A nanobody against an archaeal Lrp/AsnC regulator

An arginine stands out at this site, its long, charged side chain set in a loop between a helix and a strand. The target is an archaeal transcriptional regulator of the Lrp/AsnC family, possibly a single domain of it, and the binder is a 123-residue nanobody. All structures and binding effects here are computed, not measured, and may be mistaken.

Target sequence: MLSAYVLINTEAGKEKEVLDSLNSNDSVVDVSIVYGQYDLIAKVFLDDASDLPSFIMETIRPIGGITGTSTLLAAYDPSSA

Starting nanobody: QVQLQESGGGLVQPGGSLRLSCAASGDFDKINIVGWYRQAPGHQRELVAVKISSDTTKYTESVKGRFTISRDNARKMVYLQMNSLKPEDTAVYYCNAARRLEGSYYYNYRYYWGQGTQVTVSS

Modelled complex:
């Protein structure tokens, strides 16, 4: 099992709608609206790193209001130890 | 920046065919991934087809063998050929483009969406 952090930008005013859509997904461990360069950060659990492309294309990208994403794979996640 | 405009939607009988077109303006040569998504009434938007490279294309299971995505860089066009259409294919179809952000390591993209074109398959 792998952790990934998806940094998300949205159209203005879409942050809550995107947050609600992400919270409804079983792979999303936590999601927050944040200050700074990105609008949201989502922590997701995946069975394998090879699942990440499909997760982005099939689960994240279809959500209305998302204008861009940046994904970081966790090198170590102490919460999974 | 890239702007996308779909066309080619319409009303068609089951078993019929349609070809959707997506005209791009701006820096289309910098777009890494092109795709089509659809949204039926009362449903979340879903992936239909994505073209990652000249050799790598993925389709949602329900459209495999019936739909073909293609890309024409010279004309700045993305196409979706839809054959053997079924009532279940009724949806608004959206063209999508993803540009890899410079300096990115993994799935770091900016997305561009068209406004959508309606496809209706009446039984």
């Amino acid at each position: 099992m792998l952790s990934a952090y998806v940094l998300i930008n949205t159209e203005a005013g879409k942050e809550k709608e995107v947050l609600d859509s992400l919270n409804s997904n079983d792979s999303v461990v936590d999601v927050s609206i944040v200050y700074g360069q990105y609008d949201l950060i989502a922590k997701v659990f995946l069975d394998d790193a090879s699942d990440l492309p499909s997760f982005i294309m099939e689960t994240i990208r279809p959500i209305g209001g998302i204008t861009g994403t940046s994904t970081l794979l966790a090198a170590y996640d102490p919460s999974s130890a | 920046q890239v702007q996308l405009q779909e066309s080619g939607g319409g009303l068609v009988q089951p078993g019929g065919s349609l070809r959707l077109s997506c005209a791009a303006s701006g820096d289309f040569d910098k777009i890494n991934i092109v795709g089509w998504y659809r949204q039926a009434p009362g449903h979340q938007r879903e992936l239909v087809a994505v073209k990652i490279s000249s050799d790598t294309t993925k389709y949602t299971e329900s459209v495999k063998g019936r739909f073909t995505i293609s890309r024409d860089n010279a004309r700045k066009m993305v196409y979706l050929q839809m054959n053997s259409l079924k009532p279940e294919d009724t949806a608004v179809y959206y063209c999508n483009a993803a540009r890899r952000l410079e300096g990115s390591y993994y799935y770091n993209y900016r997305y561009y969406w068209g406004q959508g074109t309606q496809v209706t398959v009446s039984s």

Numbering is sequential along each chain and follows no antibody scheme. At the start, the binder's CDR3 runs along the target's Thr67 to Thr71 strand, while framework and CDR2 residues cover the target's Met57, Glu58, Arg61 and Pro62. Every change is in the binder, and each mutant is compared with the parent sequence, the best design so far.

Mutant 1. Ile52 to Met, Tyr107 to Gly and Tyr109 to Lys. Ile52 rests against the target's Met57, Tyr107 covers its Leu52 and Pro53, and Tyr109 pairs backbones with its Thr69. Computed binding goes down sharply. No reliable placement emerges, and removing two rings from CDR3 may leave the loop poorly supported.

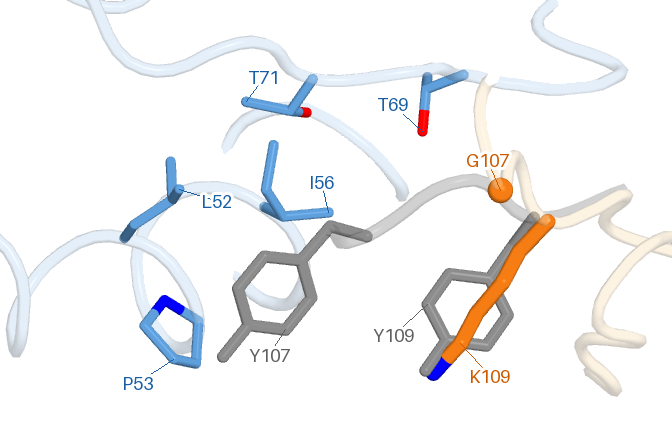
Tyr109 to Lys and Tyr107 to Gly, laid onto the parent's pose near target Leu52, Pro53 and Thr69, with old side chains gray, new ones orange and target residues blue. Only one of the repeated predictions is pictured each time, with dashes for its possible hydrogen bonds; the text follows the consensus of the predictions, so the two can differ.

Mutant 2. Tyr107 to Phe removes the hydroxyl from the ring lying on the target's Leu52 and Pro53. The modelled interface improves, and this becomes the parent sequence. Phe107 keeps both contacts, reaches the target's Thr71 and forms a backbone hydrogen bond with it, although binder Arg45 loses its packing against target Pro62. The less polar ring probably sits more easily on this greasy patch.

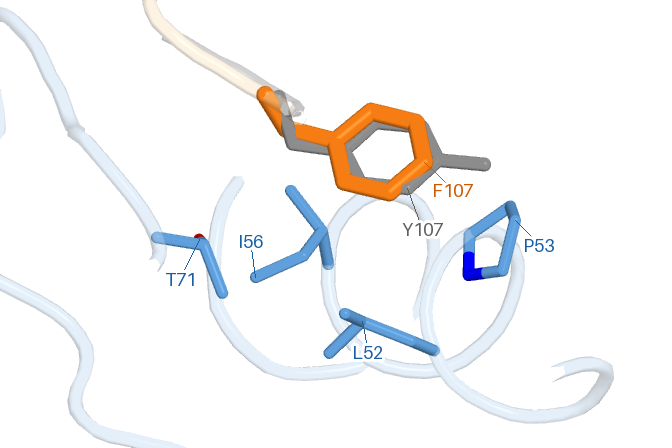
Tyr107 to Phe beside target Leu52, Pro53 and Thr71.

Mutant 3. Lys58 to Arg and Ala98 to Phe. Binder Lys58 hydrogen-bonds to the target's Ser54 and forms a salt bridge with the target's Glu58, while Ala98 grazes its Arg61. Predicted binding is much weaker. The complex is too uncertain to read. Arginine retains the charge, but its broader tip or the added ring may not fit.

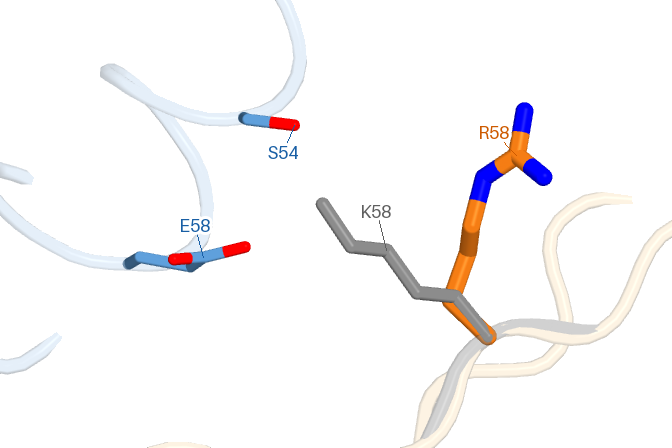
Lys58 to Arg, laid onto the parent's pose near target Ser54 and Glu58.

Mutant 4. Lys58 to Ser, Tyr109 to His and Arg110 to Gln. The first two residues supply the salt bridge to target Glu58 and the backbone bond to target Thr69, and Arg110 brushes target Thr67 and Gly68. The modelled interface deteriorates badly. No dependable pose remains. Serine cannot form the salt bridge, which is one possible cause among three.

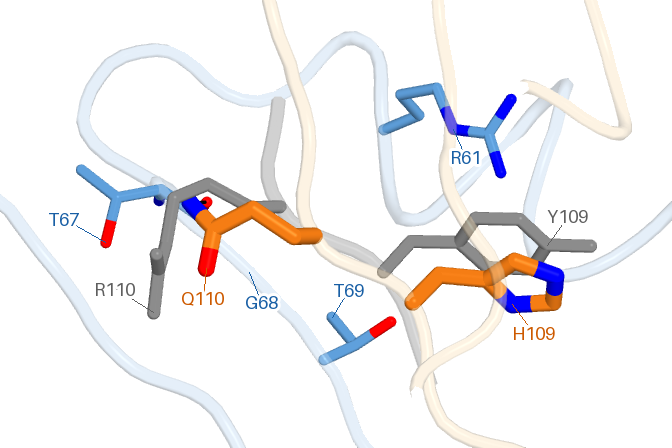
Tyr109 to His and Arg110 to Gln near target Thr67, Gly68 and Thr69.

Mutant 5. Arg110 to Tyr replaces a residue in light contact with the target's Thr67 and Gly68. Computed binding goes down. The binder's position becomes uncertain, which such faint contacts do not explain.

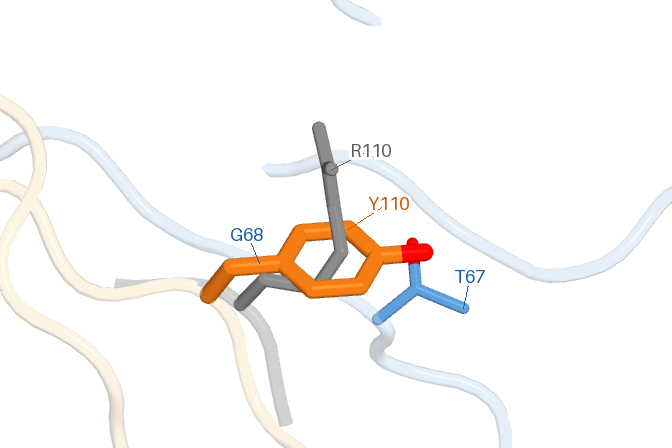
Arg110 to Tyr beside target Thr67 and Gly68.

Mutant 6. Phe107 to Tyr and Asn108 to Gln. Phe107 touches the target's Leu52, Pro53 and Thr71, and Asn108 hydrogen-bonds to its Ser70. Predicted binding is weaker. Tyr107 lacks the Pro53 contact and the Thr71 backbone bond, while Gln108 still leans on Ser70 but bonds to target Tyr38 instead. Reversing the earlier gain at 107 may account for the decline.

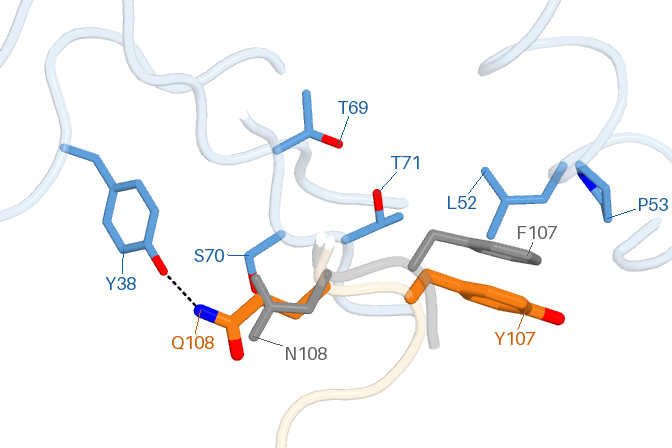
Phe107 to Tyr and Asn108 to Gln among target Tyr38, Leu52, Ser70 and Thr71.

Mutant 7. Asn96 to Pro and Tyr111 to Glu. Asn96 just reaches the target's Arg61. Tyr111 lies against Arg61 and target Ile66 through Thr69, pairing backbones with Thr67 and hydrogen-bonding to Thr69. Computed binding drops steeply. The binder finds no settled position. Glutamate probably cannot replace the ring's broad surface, and proline may distort the base of CDR3.

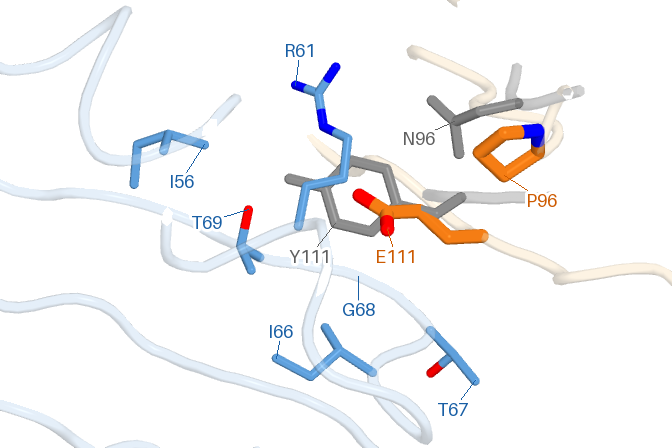
Tyr111 to Glu and Asn96 to Pro, laid onto the parent's pose near target Arg61, Ile66 and Thr69.

Mutant 8. Val50 to Trp and Ile52 to Phe enlarge two CDR2 residues that both press on the target's Met57. The modelled interface deteriorates severely. No trustworthy complex forms, perhaps because two large rings crowd a space that suits compact aliphatic side chains.

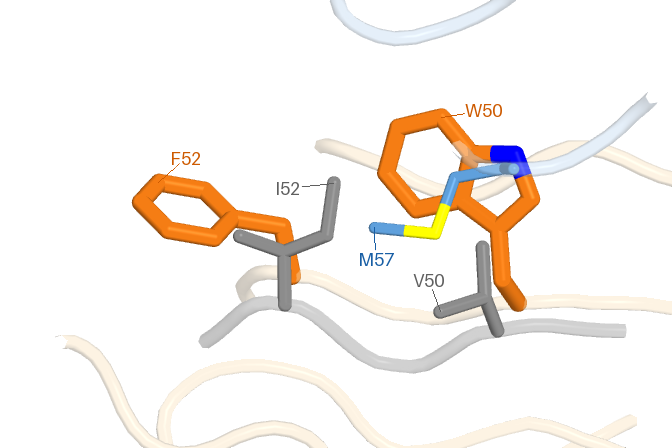
Val50 to Trp and Ile52 to Phe around target Met57.

Mutant 9. Asn96 to Glu and Tyr111 to Lys alter the light contact with target Arg61 and the ring spanning Arg61 and the target's strand. Predicted binding is far weaker. The pose is again unresolved. With both charges now tried at 111, the missing ring is a plausible common cause, though Asn96 changes in both mutants too.

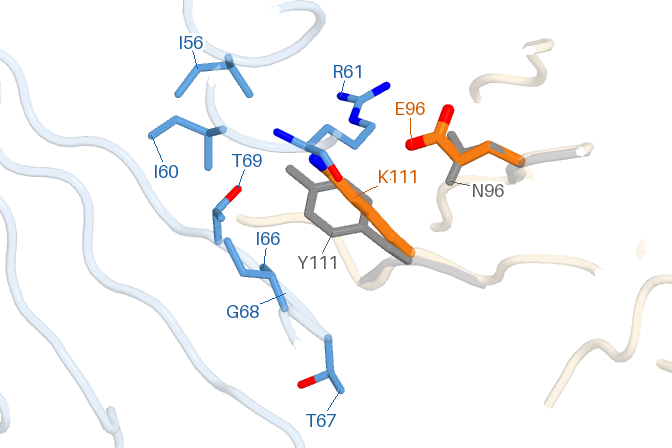
Tyr111 to Lys and Asn96 to Glu, laid onto the parent's pose near target Arg61, Ile66 and Thr69.

Mutant 10. Ala98 to Gly, Tyr106 to Asn and Asn108 to Tyr. Ala98 skims the target's Arg61, Tyr106 rests on its Leu73, and Asn108 bonds to its Ser70. Computed binding goes down a long way. The new contacts cannot be assigned. Lost cover over Leu73 or a floppier loop could be responsible, so this says little about rings at 108.

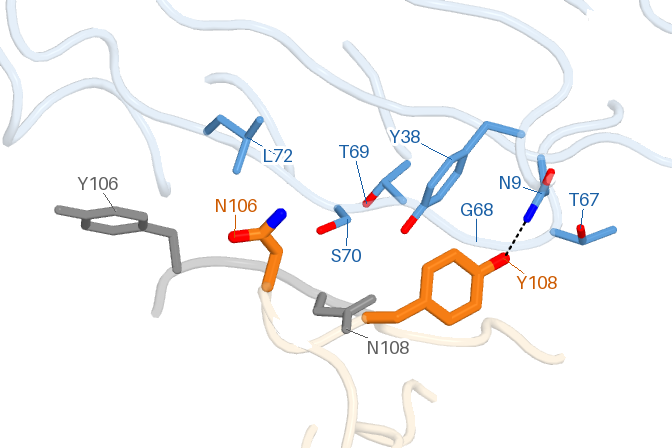
Asn108 to Tyr and Tyr106 to Asn near target Asn9, Tyr38 and Ser70.

Mutant 11. Ile33 to Met, Phe107 to Ser and Asn108 to Trp. Ile33 grazes the target's Arg61, Phe107 engages its Leu52, Pro53 and Thr71, and Asn108 bonds to its Ser70. Predicted binding is stronger, and all three changes enter the parent sequence. Trp108 spreads over target Leu7, Ile8, Asn9, Tyr38, Gly68, Thr69 and Ser70. Ser107 gives up the ring's contacts but bonds to Ser70 through backbone, Met33 still only grazes Arg61, and binder Arg45 settles back against target Pro62. The broad indole may outweigh the lost phenyl ring, though no change is tested alone.

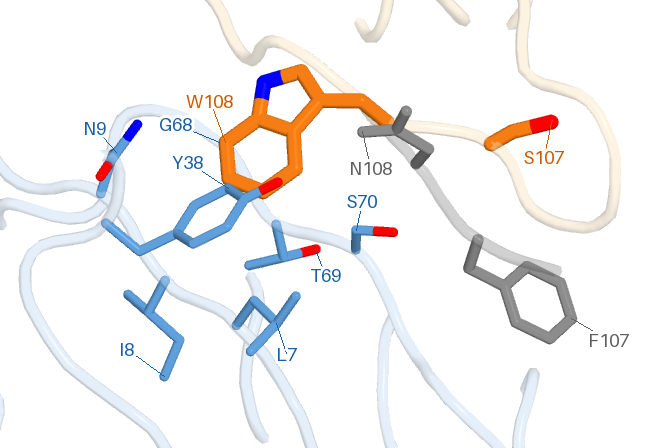
Asn108 to Trp and Phe107 to Ser near target Leu7, Asn9, Tyr38 and Ser70.

Mutant 12. Lys58 to Arg and Tyr109 to Lys affect the salt bridge to target Glu58 and the backbone pairing with target Thr69. The modelled interface deteriorates greatly. No clear binding arrangement survives. Both changes appear in earlier unfavorable mutants, but always in company, so either could be the cause.

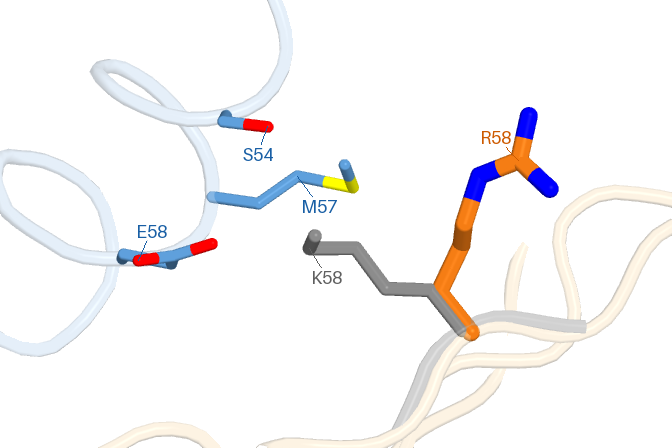
Lys58 to Arg, laid onto the parent's pose near target Ser54, Met57 and Glu58.

Mutant 13. Trp108 to Gln and Tyr111 to Phe. Trp108 spans two target strands and target Tyr38, while Tyr111 covers target Arg61 and hydrogen-bonds to target Thr69. Computed binding falls sharply. The placement is unreliable. Glutamine offers much less surface than tryptophan and phenylalanine has no hydroxyl for bonding, so both anchors may suffer.

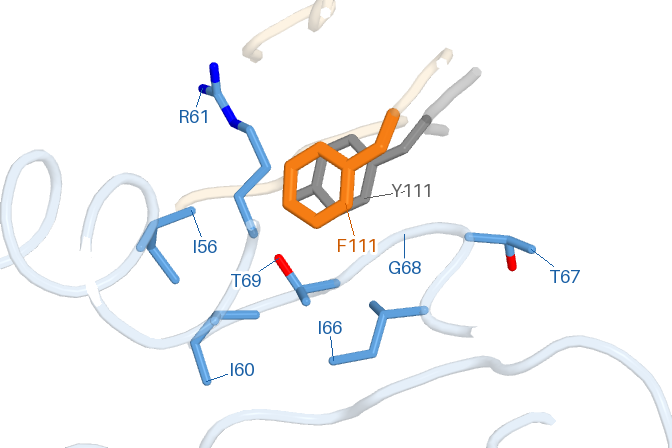
Tyr111 to Phe among target Arg61, Ile66, Thr67 and Thr69.

Mutant 14. Asn96 to Gln lengthens by one carbon a side chain at the fringe of the target's Arg61. Predicted binding is weaker. Gln96 makes the same faint contact, but binder Trp113 no longer rests on Arg61. The longer side chain may disturb the arrangement around the arginine.

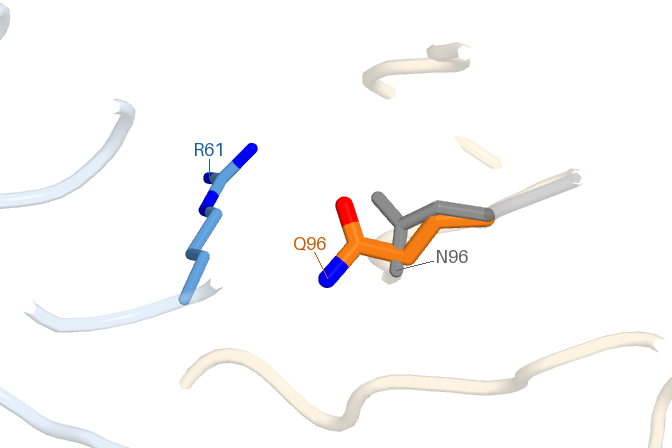
Asn96 to Gln beside target Arg61.

Mutant 15. Asn96 to Gly, Ser107 to Glu and Tyr109 to Gly. Asn96 brushes target Arg61, and the other two make backbone bonds with target Ser70 and Thr69, respectively. The modelled interface deteriorates heavily. The binder has no well-defined position, perhaps because two glycines loosen a loop that must align with the target's strand.

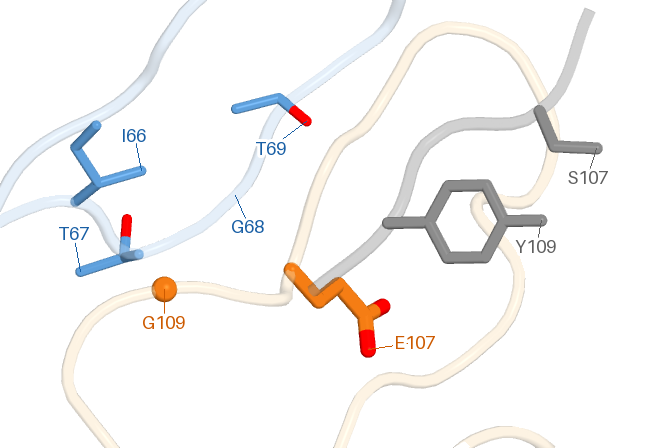
Tyr109 to Gly and Ser107 to Glu, laid onto the parent's pose along target Ile66 to Thr69.

Mutant 16. Glu102 to Gly and Arg110 to Asp. Glu102 has no lasting target contact, and Arg110 skims target Thr67 and Gly68. Computed binding goes up, and both changes join the parent sequence. The contacts stay the same and do not explain the gain, which might come from loop shape or charge distribution.

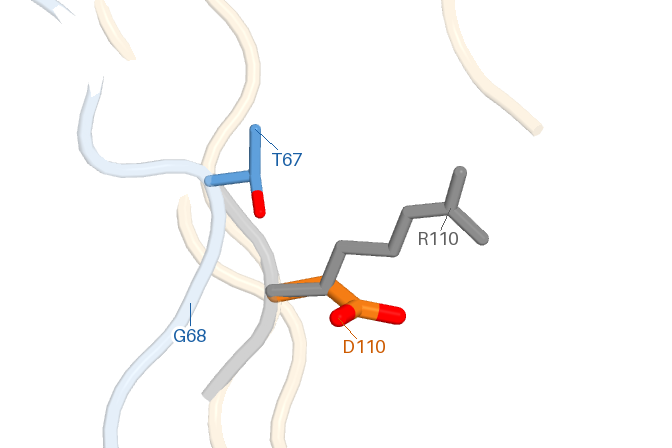
Arg110 to Asp beside target Thr67 and Gly68.

Mutant 17. Ser53 to Asn, Ala98 to Phe and Trp108 to Arg. Ser53 makes no consistent target contact, Ala98 grazes target Arg61, and Trp108 covers the patch around target Leu7 and Tyr38. Predicted binding is much weaker. No credible pose results. A flexible, charged arginine is probably a poor substitute for the flat indole, although Phe98 also appears in unfavorable mutant 3.

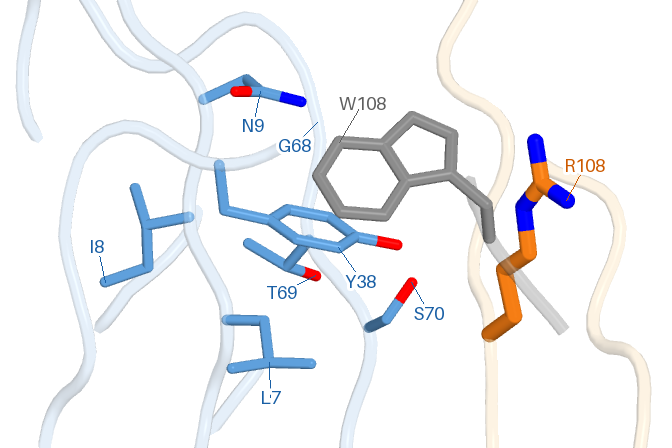
Trp108 to Arg near target Leu7, Asn9, Tyr38 and Ser70.

Mutant 18. Asn96 to Gly removes a side chain that only just meets the target's Arg61. Computed binding goes down steeply. Binder Ala97 and Tyr112 gain backbone hydrogen bonds to Arg61 and binder Met33 reaches target Met57, but Trp108 loses target Leu7 and Ile8. Since glutamine is also unfavorable here, asparagine probably helps position CDR3.

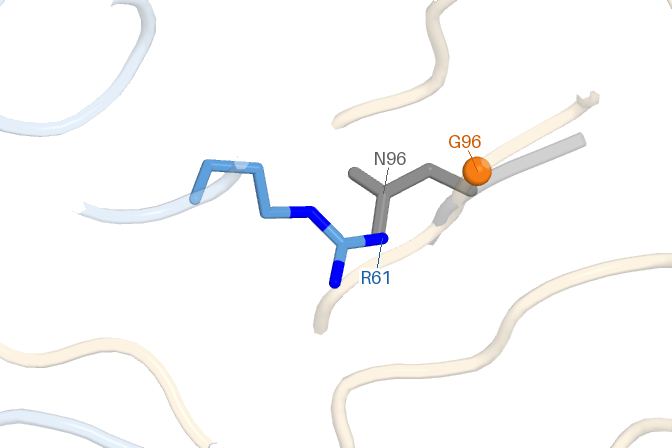
Asn96 to Gly beside target Arg61.

The best design is mutant 16, with a confidently modelled interface and much stronger predicted binding than the start. It carries Ile33 to Met, Glu102 to Gly, Tyr107 to Ser, Asn108 to Trp and Arg110 to Asp.

Final nanobody: QVQLQESGGGLVQPGGSLRLSCAASGDFDKINMVGWYRQAPGHQRELVAVKISSDTTKYTESVKGRFTISRDNARKMVYLQMNSLKPEDTAVYYCNAARRLGGSYYSWYDYYWGQGTQVTVSS

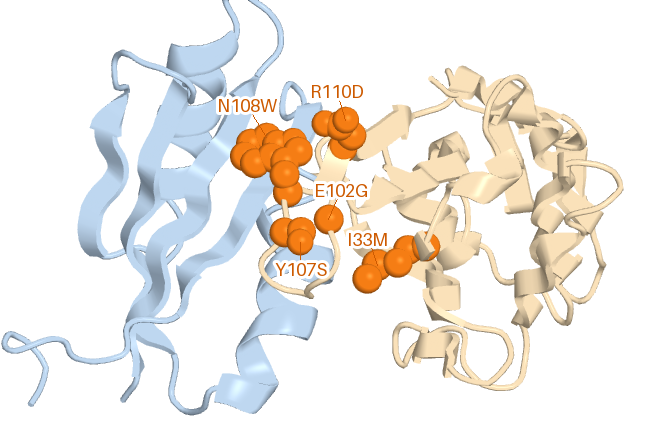
The final complex, with the target pale blue, the binder pale orange and side chains that differ from the start as orange spheres.

The predictions favor a CDR3 that pairs backbones with the target's Thr67 to Ser70 strand and lays aromatic rings around it. These are Trp108 across target Leu7 to Asn9 and Tyr38, Tyr111 between target Arg61 and Thr69, Tyr106 on target Leu73, and Tyr109 in the paired segment. Position 107 can be small when Trp108 is present.

Along the target's helix, they favor compact hydrophobic Val50 and Ile52 against Met57, with binder Leu47 and Lys58 at target Glu58. Framework Tyr37, Arg45 and Trp113 cover the target's Arg61 and Pro62.

They disfavor replacing Asn96, despite its slight contact, and placing tyrosine at 110. Bulky rings at 50, 52 or 98, loss of the aromatic anchors and replacement of Lys58 also look risky, though that evidence comes only from combined changes.